# Designing a minibinder for an actinomycete OmpR family DNA-binding response regulator

Target sequence: MRALLRRHDDGPPTLDLGERWLDVAGRRVVGGAEGPVELSGRECQLLHLFASHPRHVLTRDELRRRVFEDADSPGAVDTYVYYLRRKLGRGVVRTVRGLGYQMGSA

Starting binder: SEEAKEEFKKLSERMEETMDRFMRVYDESDEEEPSEALEEYIRLVDEQIEIAEEYVRLAEKNGLNTESAKKFLSDLKKMKKMIEAAAAQ

Computed backbone of the complex, before any changes:
């Protein structure tokens, strides 16, 4: 019975960001006025994680463990948050001082 | 060695501090005041690059794999170029 999948015959899976949506398989944000915004694999993984837990504040340590494989690369989380903000707008991710980051308004 | 572990710890703490400062400037910045914020971003990113370069040298000195550290250094340099491009507008 596990093989009885909840299929999407209409196209690839997407994740609702509010005013736009994330095409996970295509690694891009679509539905904006400027057309699709291409994301790197790491950028897509990071945005996917935020959008999957929109009410949760994700700490730098949680983000590092779940998206970045190497704990010896300090600052990588923050660098990729900056990349997302430059590509998608400052409000896409919120900084929660002393804790980490949270999904914002896309 | 214990000495190498302590050196890596110090570099990591410095990097976290500079990233905290970077994000505070970002969160407190208003796009109506971009030139002052952009100058501070560049100063902070230059410090981060210096720390990352020292991290790579320390890893090499201790015979450790440097691939992820060099990737992070490359990402920081890319971020600096993006900030500089924004400052030139």
């Amino acid at each position: 019975m596990r093989a009885l999948l909840r299929r999407h015959d209409d196209g690839p899976p997407t994740l609702d960001l509010g005013e736009r949506w994330l095409d996970v398989a295509g690694r891009r944000v679509v539905g904006g006025a400027e057309g699709p915004v291409e994301l790197s694999g790491r950028e897509c993984q990071l945005l996917h994680l935020f959008a999957s837990h929109p009410r949760h504040v994700l700490t730098r340590d949680e983000l590092r463990r779940r998206v970045f494989e190497d704990a010896d690369s300090p600052g990588a989380v923050d660098t990729y948050v900056y990349y997302l903000r430059r590509k998608l707008g400052r409000g896409v991710v919120r900084t929660v001082r002393g804790l980490g980051y949270q999904m914002g308004s896309a | 060695s214990e000495e190498a572990k302590e050196e890596f710890k110090k570099l990591s703490e410095r990097m976290e501090e500079t990233m905290d400062r970077f994000m505070r400037v970002y969160d407190e910045s208003d796009e109506e005041e971009p030139s002052e914020a952009l100058e501070e971003y560049i100063r902070l990113v230059d410090e981060q690059i210096e720390i990352a370069e020292e991290y790579v040298r320390l890893a090499e000195k201790n015979g450790l794999n440097t691939e992820s550290a060099k990737k992070f250094l490359s990402d920081l340099k890319k971020m600096k170029k993006m900030i500089e491009a924004a400052a030139a507008q």

All structures and binding outcomes here are predictions from modeled complexes, not measurements.

## Design 1: Q48F

Q: How does Q48F, in binder helix 2, compare with the starting sequence?

A: Q48F is predicted to bind more weakly. Neither sequence docks convincingly, so contacts offer no explanation. The starting sequence remains the template, the best design so far.

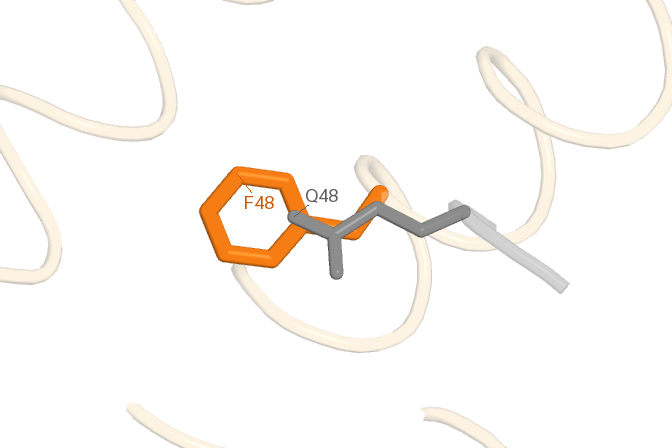
Q48F, with no target residue near enough to draw; close-ups show old side chains in gray, new ones in orange and target residues in blue. Each close-up shows one of several predicted models, with close polar atoms joined by dashes; only those that persist from model to model count as bonds in the text.

## Design 2: D20S, F72N, A86L

Q: What happens when D20S in helix 1 joins F72N and A86L in helix 3?

A: Predicted affinity is far higher, and a defined complex emerges. Binder Ser20 grazes target Arg60, and binder Leu86 rests against target Arg86. Binder Asn72 lies against target Ser73 and hydrogen-bonds to the backbone of target Pro74, which a phenylalanine side chain cannot do. No single swap can be credited, and all three enter the template.

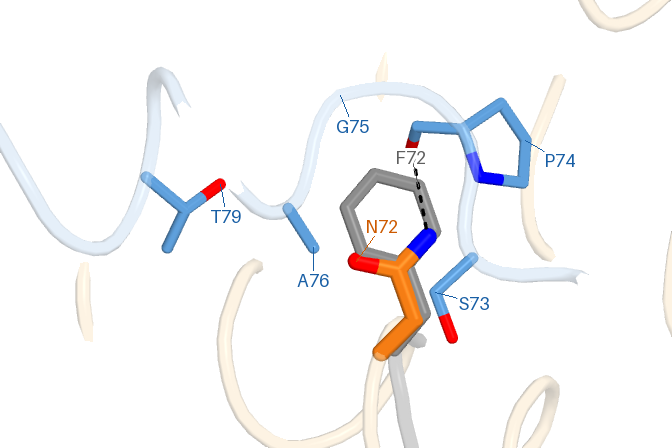
F72N beside target Ser73, Pro74 and Thr79.

## Design 3: M79Q

Q: What does a polar amide do at position 79 in helix 3?

A: M79Q is predicted to bind much worse. Binder Met79 packs against target Thr79 and Tyr82, while the variant has no reliable placement. Glutamine is similar in length, so nonpolar character probably matters.

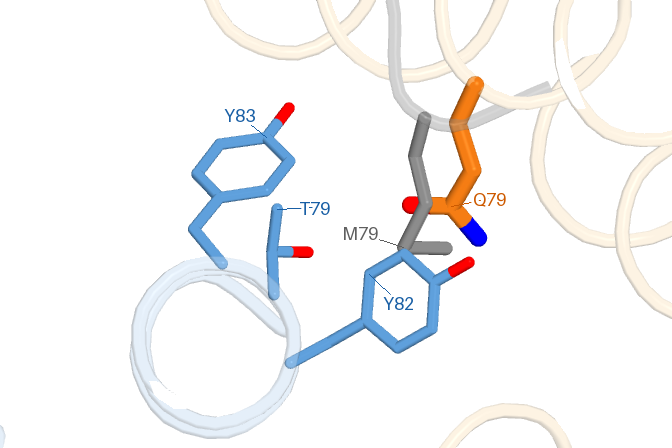
M79Q beside target Thr79, Tyr82 and Tyr83.

## Design 4: M79W

Q: And a large aromatic at the same position?

A: M79W is computed to be strongly unfavorable, again without a credible complex. Together, the two swaps suggest that target Thr79 and Tyr82 need a partner that is both nonpolar and slender.

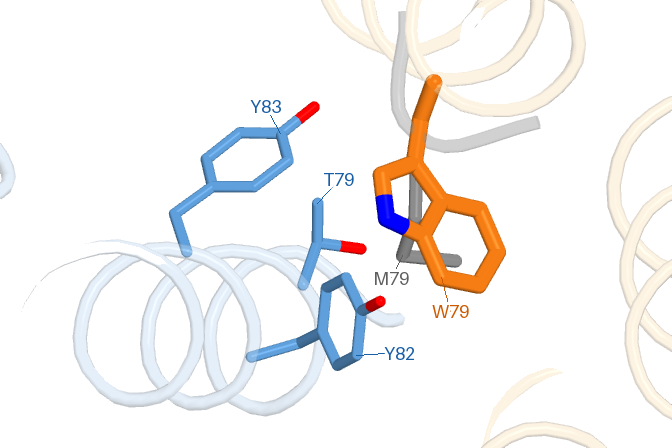
M79W beside target Thr79, Tyr82 and Tyr83.

## Design 5: Y26W

Q: How does a bigger ring fare at position 26 in helix 1?

A: With Y26W, predicted affinity is far lower. Binder Tyr26 nestles against target Tyr82, Arg85 and Arg90, with a backbone hydrogen bond to the last. The variant's docking is uncertain; its double ring may not fit among these neighbors.

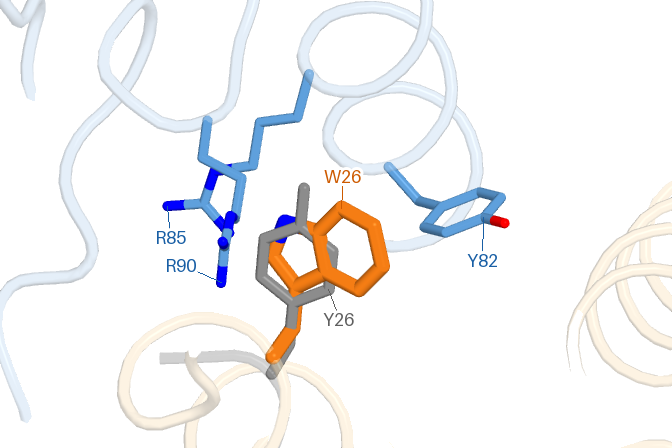
Y26W beside target Tyr82, Arg85 and Arg90.

## Design 6: K71E, N72L, M82A

Q: What do K71E, N72L and M82A do together in helix 3?

A: The trio is predicted to bind far more weakly, with no settled pose. In the template, binder Lys71 hydrogen-bonds to target Tyr80, binder Asn72 bonds to the backbone of target Pro74, and binder Met82 covers target Tyr82, Tyr83 and Arg86. Reversing a charge, removing an amide or shortening a side chain could each be responsible.

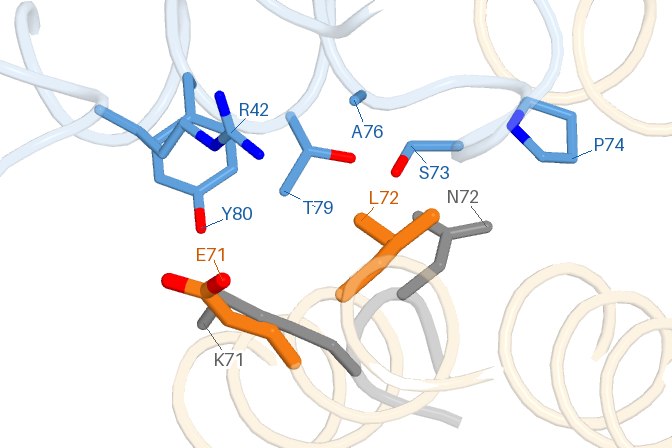
N72L and K71E near target Ser73, Pro74 and Tyr80.

## Design 7: F22R

Q: What if a charged side chain replaces Phe22 in helix 1?

A: F22R is predicted to bind much worse. Binder Phe22 packs against target Tyr82, and the variant cannot be placed reliably. Burying a charge in place of that ring is probably costly.

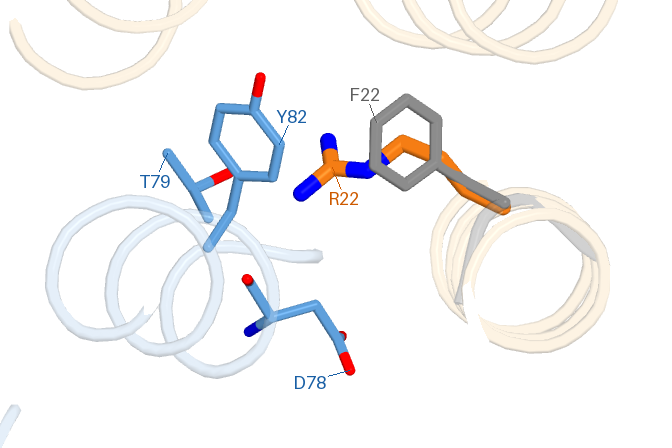
F22R, laid onto the template's pose, near target Asp78, Thr79 and Tyr82.

## Design 8: L86Q

Q: How does glutamine compare with leucine near the end of helix 3?

A: L86Q is predicted to bind more tightly. Both side chains lie against target Arg86, but an amide may suit that charged neighbor better. Binder Ser68 also gains contact with target Asp72, and binder Met82 adds a backbone hydrogen bond with target Arg86. This design becomes the template.

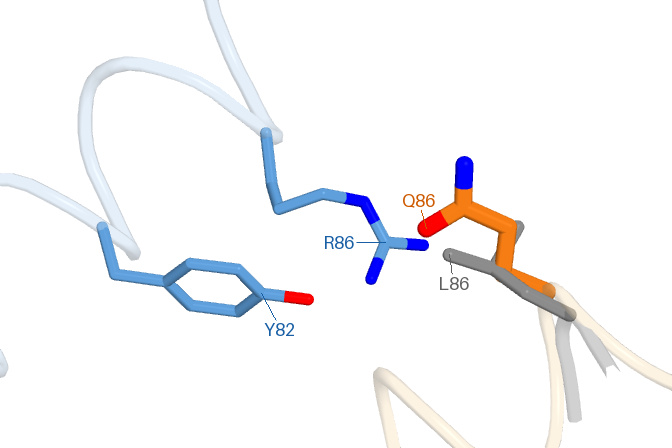
L86Q beside target Tyr82 and Arg86.

## Design 9: S20G

Q: What comes of removing the side chain at position 20 in helix 1?

A: S20G is computed to be highly unfavorable. Binder Ser20 only brushes target Arg60, and glycine makes no lasting contact. Farther away, binder Ser68 and Gln86 lose their packing against target Asp72 and Arg86, respectively. Glycine's flexibility may loosen the helix and shift the interface.

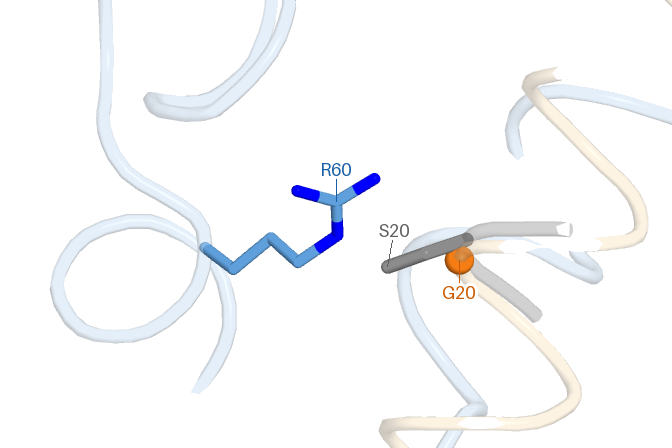
S20G near target Arg60.

## Design 10: D75N

Q: What happens when Asp75 in helix 3 becomes its neutral counterpart?

A: Predicted affinity is much lower for D75N, and its docking is unresolved. Binder Asp75 packs against and hydrogen-bonds to target Tyr80, with a backbone hydrogen bond to target Tyr83. Asparagine has nearly the same shape, so the carboxylate, a stronger hydrogen-bond acceptor, seems important.

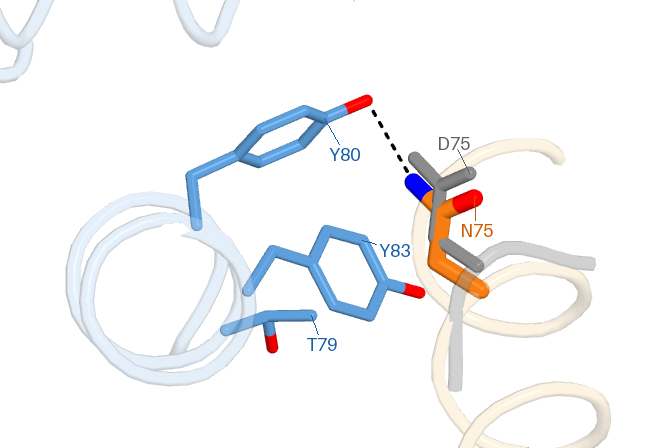
D75N beside target Thr79, Tyr80 and Tyr83.

## Design 11: I83Y

Q: How does an aromatic ring fare at position 83 in helix 3?

A: I83Y is predicted to bind far worse. Binder Ile83 sits against target Tyr82, whereas the variant finds no convincing arrangement. The larger side chain may crowd the site.

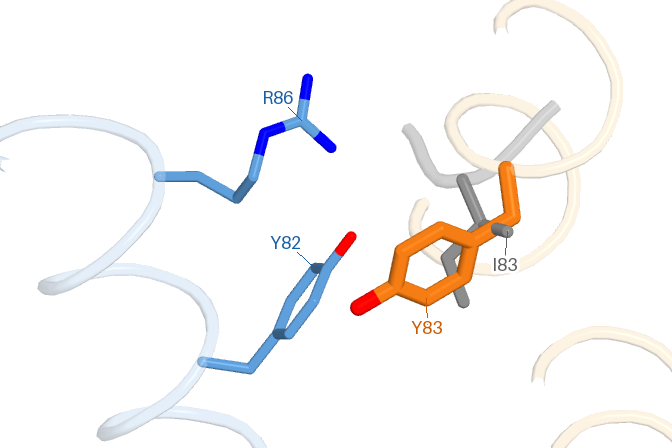
I83Y, laid onto the template's pose, near target Tyr82 and Arg86.

## Design 12: A69L

Q: What does added bulk do at position 69 in helix 3?

A: A69L is predicted to bind much more weakly and lacks a dependable pose. Binder Ala69 just reaches target Asp72, so leucine may push a greasy group against a charged loop.

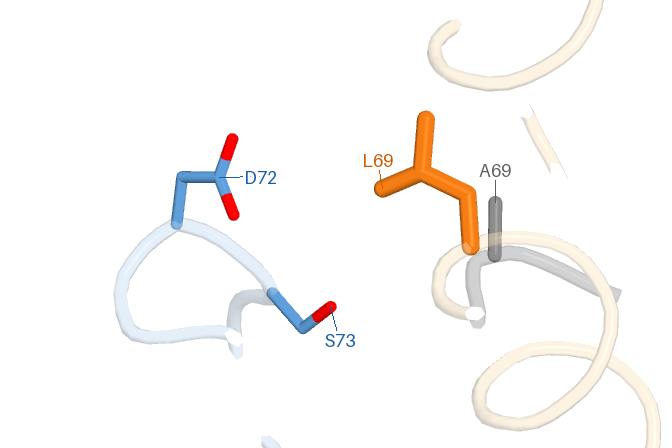
A69L near target Asp72 and Ser73.

## Design 13: E28L

Q: What if Glu28, late in helix 1, becomes nonpolar?

A: E28L is computed to be strongly unfavorable, leaving the complex ill-defined. Binder Glu28 has no consistent target partner in this template, so the contacts do not explain the result.

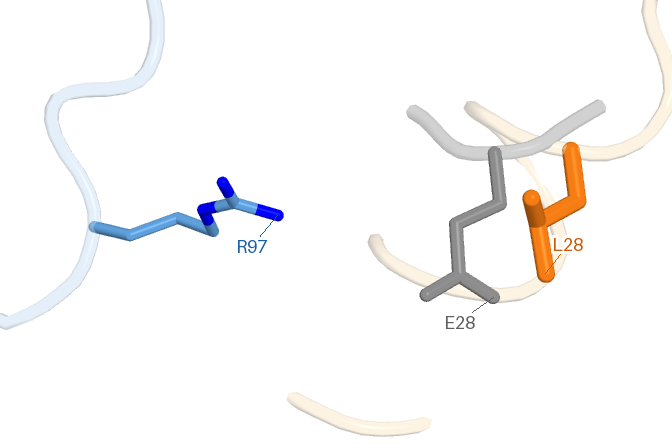
E28L near target Arg97.

## Design 14: I83V

Q: How does a smaller branched residue do at position 83?

A: I83V is predicted to bind about as well as the template. Valine keeps isoleucine's contact with target Tyr82, and binder Ser29 gains a backbone hydrogen bond with target Arg90. A compact nonpolar group seems sufficient, though the template keeps Ile83.

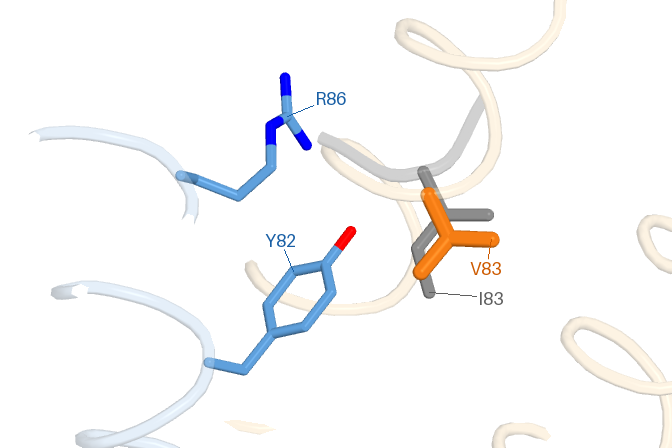
I83V beside target Tyr82 and Arg86.

## Design 15: M15L, D75H, Q86D

Q: What follows from M15L in helix 1 plus D75H and Q86D in helix 3?

A: Predicted affinity is far lower, with no trustworthy pose. In the template, binder Met15, Asp75 and Gln86 contact target Pro74, Tyr80 and Arg86, respectively. Given D75N, losing the carboxylate at 75 is a plausible cause, but the three effects cannot be separated.

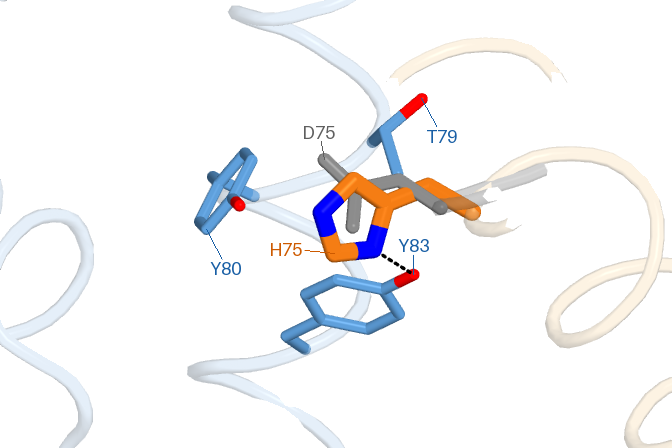
D75H beside target Thr79, Tyr80 and Tyr83.

## Design 16: E33D, S68V, L76Y

Q: What about E33D in a loop, with S68V and L76Y in helix 3?

A: The combination is predicted to bind much worse and does not dock clearly. In the template, binder Glu33 has no regular partner, binder Ser68 meets target Asp72, and binder Leu76 skims target Thr79. A lost hydroxyl or added bulk could hurt, but no swap is isolated.

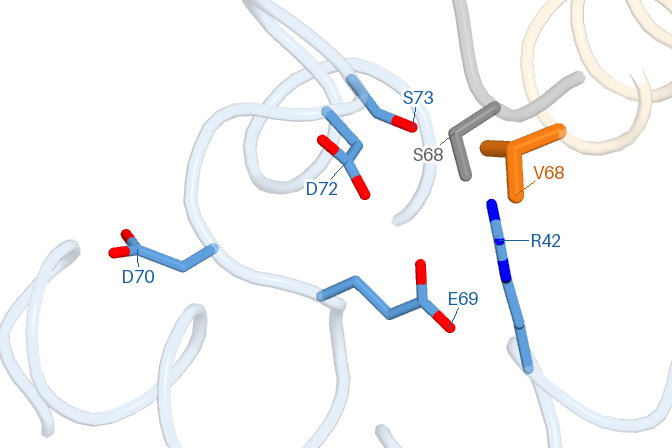
S68V near target Asp70, Asp72 and Ser73.

## Design 17: M19A

Q: What does trimming Met19 in helix 1 do?

A: M19A is predicted to bind better. Methionine touches target Gly75 and Asp78, while alanine touches only the latter. Binder Tyr55 gains a hydrogen bond to target Asp72 as binder Ser68 stops packing there, and binder Ser29 gains a backbone hydrogen bond with target Arg90. The smaller side chain may let the helices settle more comfortably. Ala19 joins the template.

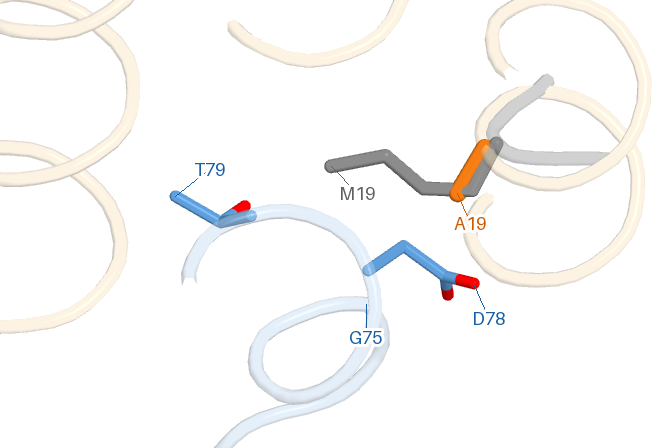
M19A beside target Gly75, Asp78 and Thr79.

## Design 18: Q48F

Q: How does Q48F in helix 2 fare on the current template?

A: Q48F is predicted to bind far more weakly, and its placement is uncertain. Binder Gln48 makes no persistent target contact, so the interface gives no direct explanation.

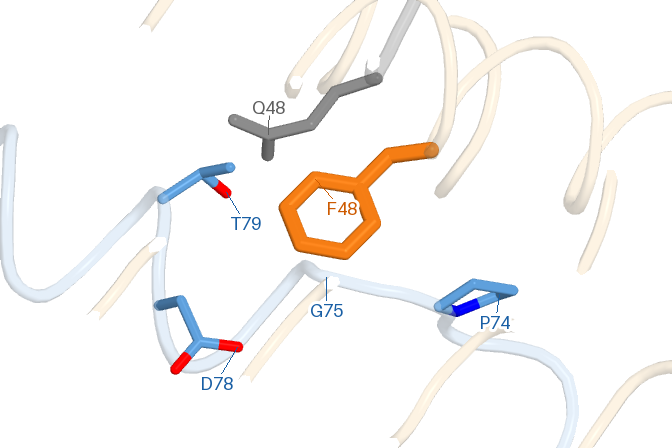
Q48F near target Pro74, Gly75, Asp78 and Thr79.

## Design 19: D75F

Q: What happens with an aromatic ring at position 75 in helix 3?

A: D75F is computed to be very unfavorable. Binder Phe75 packs against target Tyr80 and Tyr83 and keeps the backbone hydrogen bond with the latter. However, aspartate's hydrogen bond to target Tyr80 disappears, as does the bond between binder Ser29 and target Arg90. Extra packing apparently cannot replace the carboxylate.

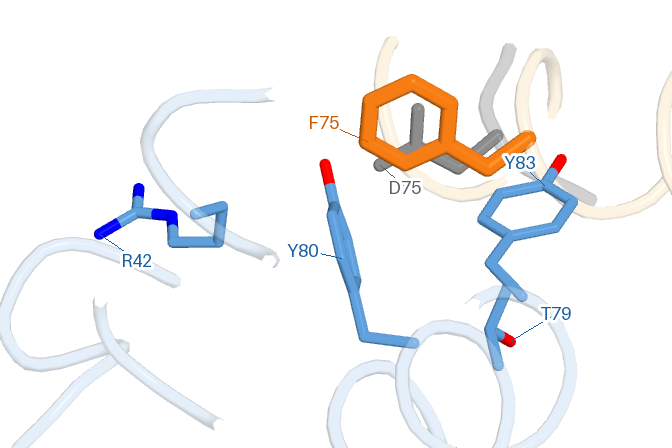
D75F beside target Arg42, Tyr80 and Tyr83.

## What this target wants from a binder

Design 17 is the best overall. It carries M19A, D20S, F72N and A86Q, has a confidently modeled interface, and is predicted to bind far better than the start.

Final binder: SEEAKEEFKKLSERMEETASRFMRVYDESDEEEPSEALEEYIRLVDEQIEIAEEYVRLAEKNGLNTESAKKNLSDLKKMKKMIEAQAAQ

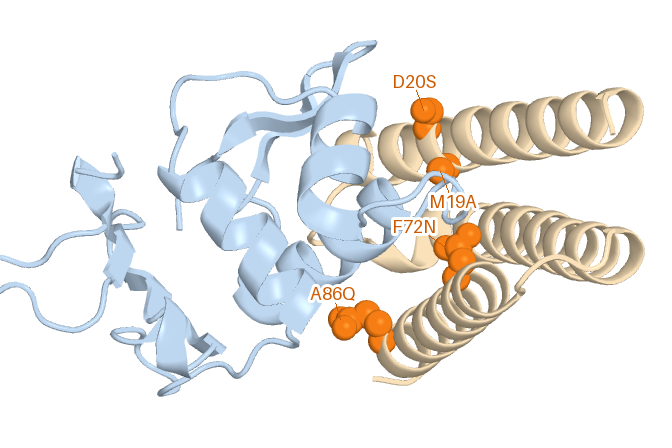
The final complex, with the target pale blue, the binder pale orange and side chains changed from the start as orange spheres.

The predictions favor close, largely nonpolar packing around target Tyr82, supplied by binder Phe22, Met23, Tyr26, Met79, Met82 and Ile83. Size matters here: tyrosine suits position 26, methionine 79, and isoleucine or valine 83. Nearby, alanine is preferred at binder position 19, facing target Asp78.

Around this core, they favor polar partners: binder Asp75 for target Tyr80, binder Gln86 for target Arg86, and binder Asn72 for the backbone of target Pro74, though Asn72 is never tested alone. In the final model, binder Tyr55 and Ser68 hydrogen-bond to target Asp72 and Asp70, respectively. Binder Glu16, Asp27, Glu28 and Glu31 form salt bridges with target Arg64, Arg85, Arg97 and Arg90, in that order.

In the binder, the predictions argue against added bulk at 26, 69, 79 or 83, polar or charged replacements at 22 or 79, glycine at 20, large nonpolar residues at 28 or 48, and giving up the carboxylate at 75.